# Editing a helical minibinder against an AtuA-like ferredoxin-fold protein

Target, an AtuA-like ferredoxin-fold domain-containing protein (possibly one domain of it): MKVQLQHLAHARSGDKGDIANIAVFAYEPEFYPLLKAQLTAERFKAFYQGAITGQVLRYEVDNLDALNFVCHGALGGGVSRSLCLDNYGKALSAAVLGFEVALPEAWFDKLRGRHLLTRQERP

Starting binder, 64 residues in three helices: MTAKEAFRRIMKRAEEEDLDEELREEALDLFMQVLIAAAEKGKEPVSDERLDEAIRRTEELLRR

The site is a face of the target's β-sheet and the loops beside it. Binder F7, F31 and L35 cover a hydrophobic patch formed by target F25, V61 and L64. Binder M32 and I36 lie over target G14 and N21, while binder E25 and D29 form salt bridges with target R12.

All structures here are computed, and every verdict on binding comes from a prediction about the interface, not a measurement. Each mutant is made from the working design, the best sequence so far. Edits always refer to the binder, and target residues are labelled as such.

Mutant 1. Variant A3L/L28E behaves in the prediction as a compromised binder. In the working design, A3 touches target L64, and L28 rests against target H10 and R12. The mutant has no reliable pose, so crowding at position 3 and lost nonpolar contact at 28 are only possibilities. We keep the starting sequence.

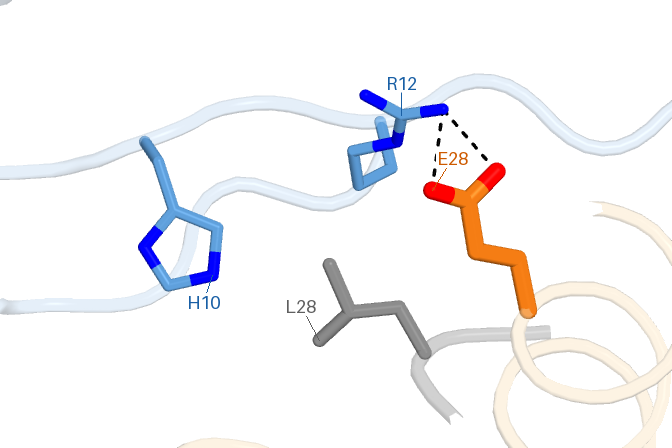
L28E beside target H10 and R12, with the old side chain gray, the new one orange and target residues blue. In every panel, a dashed line is a polar contact in that particular model; the description keeps to bonds found in a majority of the models.

Mutant 2. With A3S/F31H, the binder is predicted to hold the target more loosely. A3 and F31 both contact target L64, and both replacements are more polar, which plausibly suits a leucine neighbour poorly. The new complex is too uncertain to confirm this, and neither edit is kept.

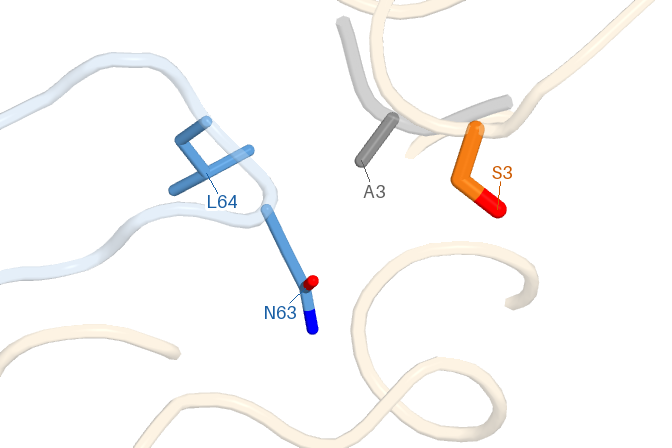
A3S beside target N63 and L64.

Mutant 3. If we introduce R8Y, we see tighter predicted binding. On helix 1, R8 touches only target P29. Tyrosine spreads across target Y27, E28, P29 and D65 and hydrogen-bonds to that aspartate, so a broad ring with a polar tip probably fits this edge better. Binder K12 also gains a salt bridge to target E28, although binder L35 loses touch with target L64. R8Y joins the working design.

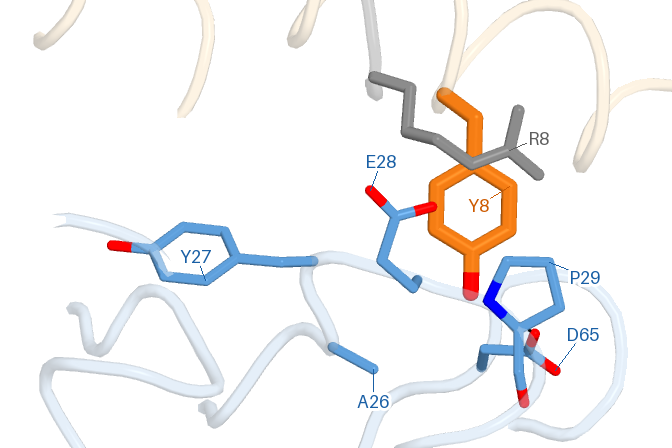
R8Y with target Y27, E28, P29 and D65.

Mutant 4. The model suggests that I36F/E44K leaves affinity far lower than before. I36 on helix 2 lies against target G14 and N21, and E44 in the following loop against target Y59. One edit adds bulk and the other reverses a charge, but without a dependable pose we cannot separate their effects. The pair is dropped.

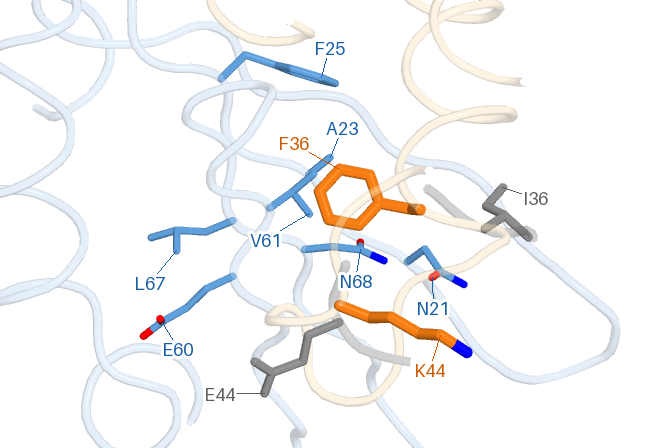
I36F/E44K laid onto the earlier design's pose, near target N21, F25, E60 and V61.

Mutant 5. Variant E15T/G42W/V46I is modelled as a severely compromised binder. Beforehand, E15 pairs with target R112, G42 grazes target Y59, and V46 contacts target V61 while its backbone bonds to target N63. The mutant cannot be placed with confidence. Losing the salt bridge or the loop's flexible glycine may matter, and we keep none of the edits.

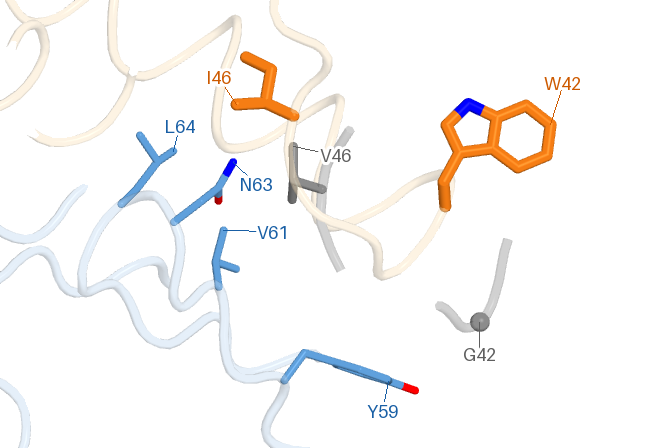
V46I and G42W with target Y59, V61, N63 and L64.

Mutant 6. With E40M/V46P, the binder is predicted to hold the target more tightly. M40 still leans on target K16 but gives up the glutamate's salt bridge. P46 keeps valine's contact with target V61 and its backbone hydrogen bond to target N63. These contacts do not explain the gain, though proline may stiffen the loop in a useful shape. Both edits are carried forward.

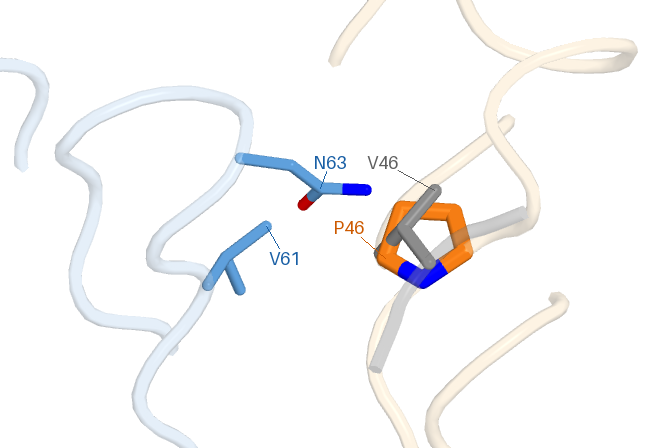
V46P beside target V61 and N63.

Mutant 7. If we introduce E25P/L35S/D48E, we see much looser predicted binding. In the working design, E25 pairs with target R12, L35 sits on target F25, V61 and N68, and D48 hydrogen-bonds to target N63. No trustworthy pose emerges. Proline could disturb helix 2, and serine could leave the hydrophobic patch uncovered. The working design stands.

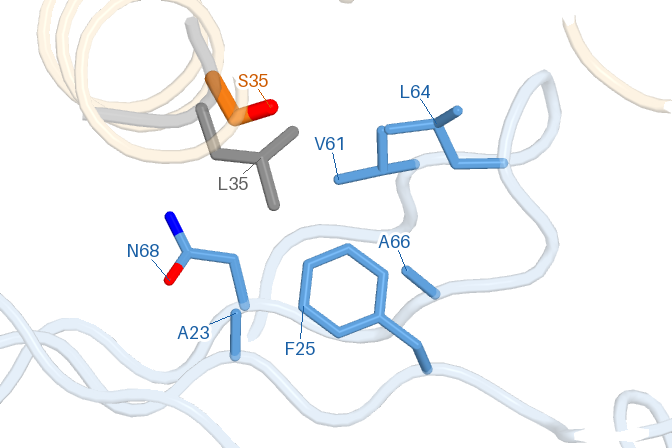
L35S among target F25, V61, L64 and N68.

Mutant 8. The model suggests that Y8L/F31L/I36V leaves affinity far lower than before. Each edit shrinks an interface residue: Y8 at target Y27 to P29 and D65, F31 at target F25 and L64, and I36 at target G14 and N21. Lost packing and the missing tyrosine hydroxyl are plausible causes, though the new contacts are unresolved. We discard the mutant.

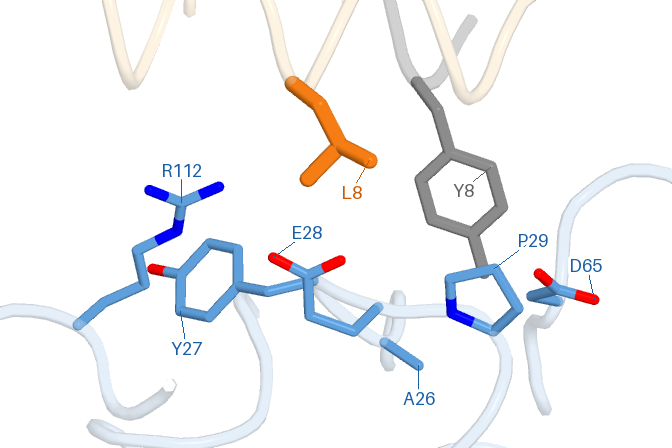
Y8L with target Y27, E28, P29 and D65.

Mutant 9. Variant M32R/Q33E behaves in the prediction as an improved binder. R32 keeps methionine's contacts with target R12, S13, N21 and A23, reaches target G14 and adds a hydrogen bond to target N21. A long side chain with a hydrogen-bonding tip seems to suit this polar stretch, despite the like charge of target R12 nearby. E33 makes no lasting target contact but could contribute indirectly. Both enter the working design.

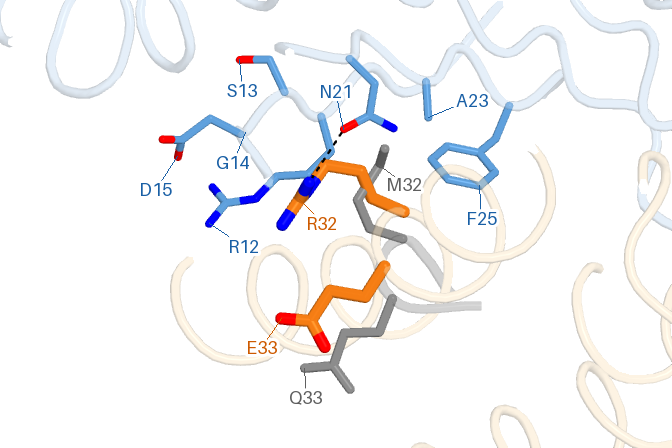
M32R/Q33E with target R12, S13, G14, N21 and A23.

Mutant 10. With Y8T/I36R/L51Q, the binder is predicted to hold the target much more loosely. The edits replace the ring at target P29 and D65, the isoleucine at target K16, I19 and N21, and the leucine at target N63 and L64. R36 might be repelled by target K16, but the pose is uncertain and any of the edits could be responsible. None is retained.

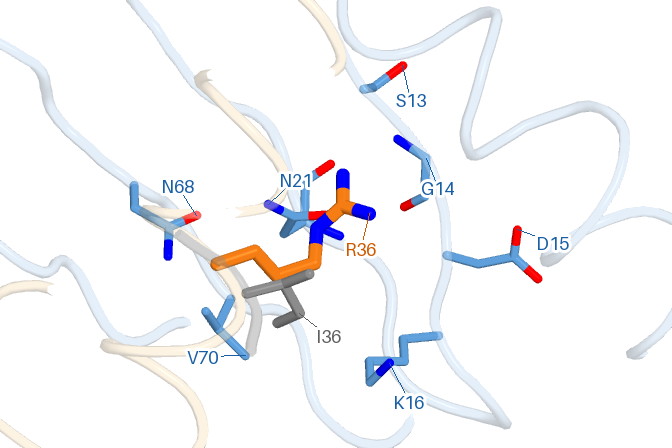
I36R laid onto the earlier design's pose, near target D15, K16, N21 and V70.

Mutant 11. If we introduce L28F/D29Q, we see looser predicted binding. F28 meets the same target residues as leucine: H10, R12 and F25. Q29 loses the aspartate's salt bridge and only brushes target R12 and S13. That missing charge pair is the likelier cause, although the larger ring is not tested alone. We keep L28 and D29.

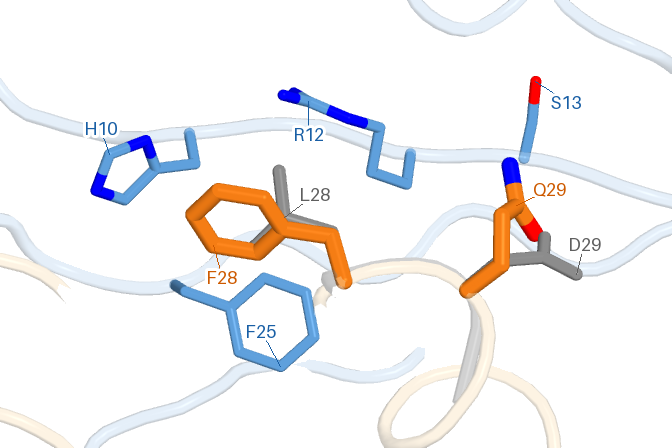
L28F/D29Q with target H10, R12, S13 and F25.

Mutant 12. The model suggests that L51N leaves affinity far lower than before. On helix 3, leucine nestles against target N63 and L64, whereas asparagine offers only a hydrogen bond to target N63. The salt bridge from binder K12 to target E28 and the backbone bond from binder L35 to target N68 also disappear. This single edit suggests that nonpolar bulk here helps seat the wider interface, so L51 stays.

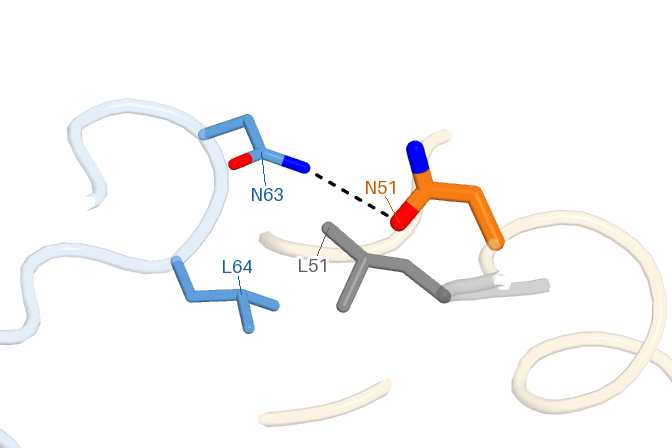
L51N beside target N63 and L64.

Mutant 13. Variant E44F/P46R is modelled as a severely compromised binder. In the working design's loop, E44 touches target Y59, and P46 engages target V61 and N63. The mutant gives no credible pose to inspect. Removing proline may loosen the loop, but the phenylalanine could also contribute. Both edits are set aside.

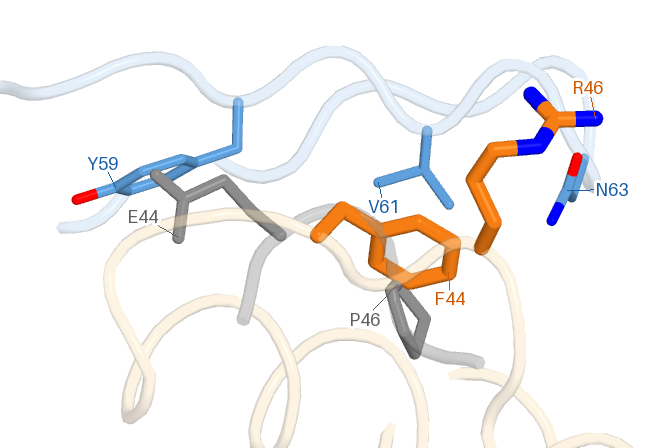
E44F/P46R with target Y59, V61 and N63.

Mutant 14. With Y8F/E44F, the binder is predicted to hold the target more loosely. F8 keeps tyrosine's neighbours and adds target A26, but loses the hydrogen bond to target D65. F44 reaches target V61 as well as Y59, while binder L35 loses its backbone bond to target N68. Extra packing apparently fails to repay the lost hydrogen bonds, and the working design is unchanged.

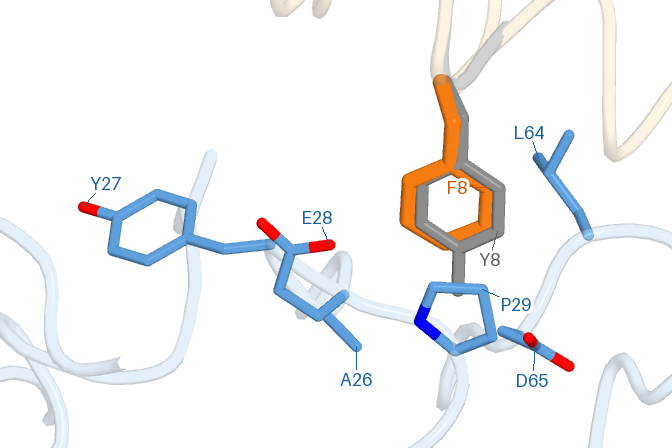
Y8F with target A26, Y27, E28, P29 and D65.

Mutant 15. If we introduce L30I/I36F/D48E, we see tighter predicted binding. F36 keeps isoleucine's contacts with target K16, I19 and N21 and extends to target D15 and V70. Position 30 has no steady partner on the target, and E48 loses the hydrogen bond to target N63, so the ring is the likeliest contributor, though unproven. I36F also appears in mutant 4, which suggests that companion edits or the surrounding sequence matter. We carry all three forward.

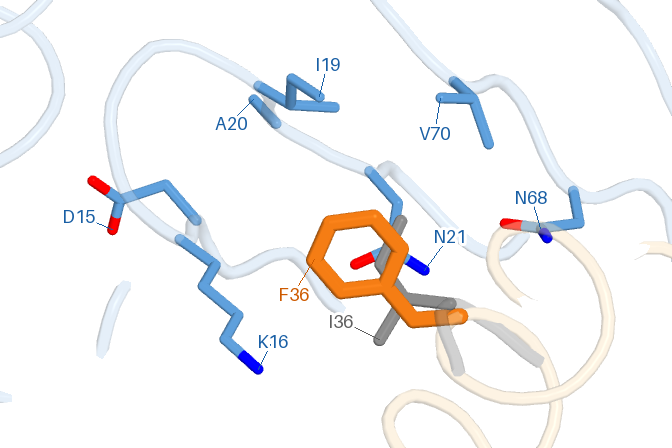
I36F among target D15, K16, I19, N21 and V70.

Mutant 16. The model suggests that F31M/R32M/E44K leaves affinity far lower than before. M31 keeps target F25 but loses target L64, M32 lacks arginine's hydrogen bonds to target N21, and K44 leaves target Y59. Binder F36 also withdraws from target D15 and V70. These losses probably add up, and we drop the edits.

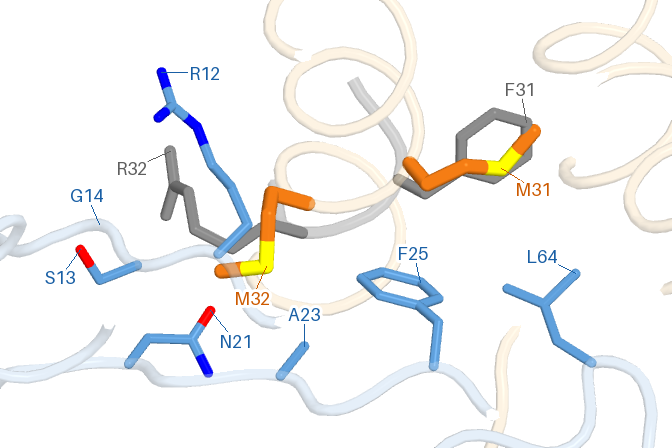
R32M and F31M with target R12, N21, F25 and L64.

Mutant 17. Variant R24I/F31M/R32H behaves in the prediction as a compromised binder. Position 24 has no stable target contact before or after, and this time M31 retains both target F25 and L64. H32 still hydrogen-bonds to target N21 but no longer reaches target G14 or A23, and binder E25 loses its salt bridge to target R12. Histidine's shorter reach may explain part of the decline. The working design stands.

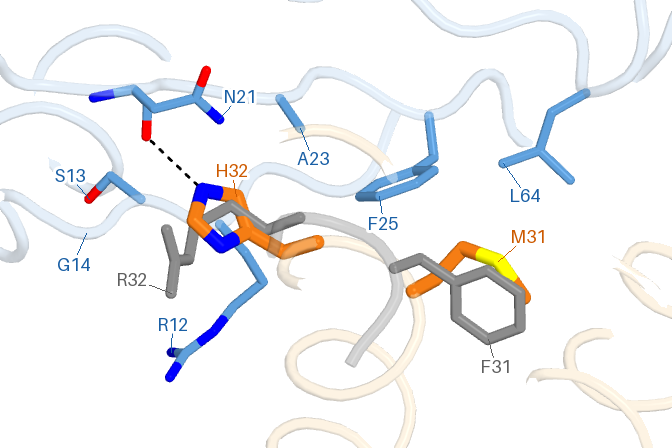
R32H and F31M with target G14, N21, A23, F25 and L64.

The best design is mutant 15, which carries R8Y/L30I/M32R/Q33E/I36F/E40M/V46P/D48E. Its interface is confidently modelled, and its predicted binding is far better than the starting binder's.

Final sequence: MTAKEAFYRIMKRAEEEDLDEELREEALDIFREVLFAAAMKGKEPPSEERLDEAIRRTEELLRR

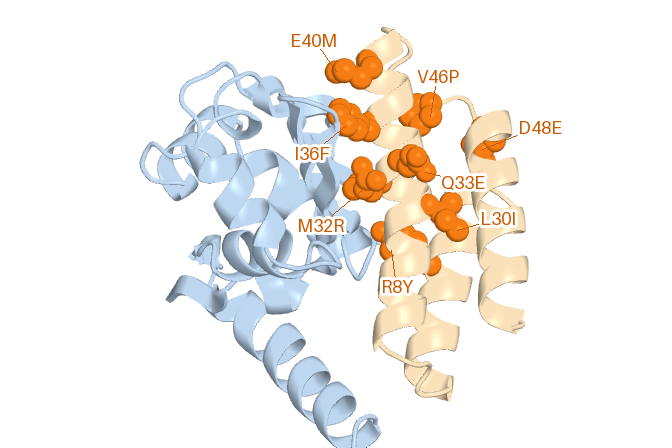
The final complex, with the target pale blue, the binder pale orange and side chains that differ from the start as orange spheres.

For this target, the predictions favor a hydrophobic centre, with binder F7, F31 and L35 covering target F25, V61 and L64. The clearest evidence, from single edits, supports leucine at binder position 51 and tyrosine at 8, where the ring lies along target Y27 to P29 and the hydroxyl meets target D65.

Combined edits give more tentative support to arginine at binder position 32, bonding to target N21, and phenylalanine at 36, reaching target I19 and V70. They also favor proline at 46, leucine at 28, and acidic side chains at 25 and 29 facing target R12. Predicted binding falls in mutants that put polar residues at binder positions 28, 31, 35 or 51, remove the ring at 8 or 31, or replace E44, so these are the changes to avoid.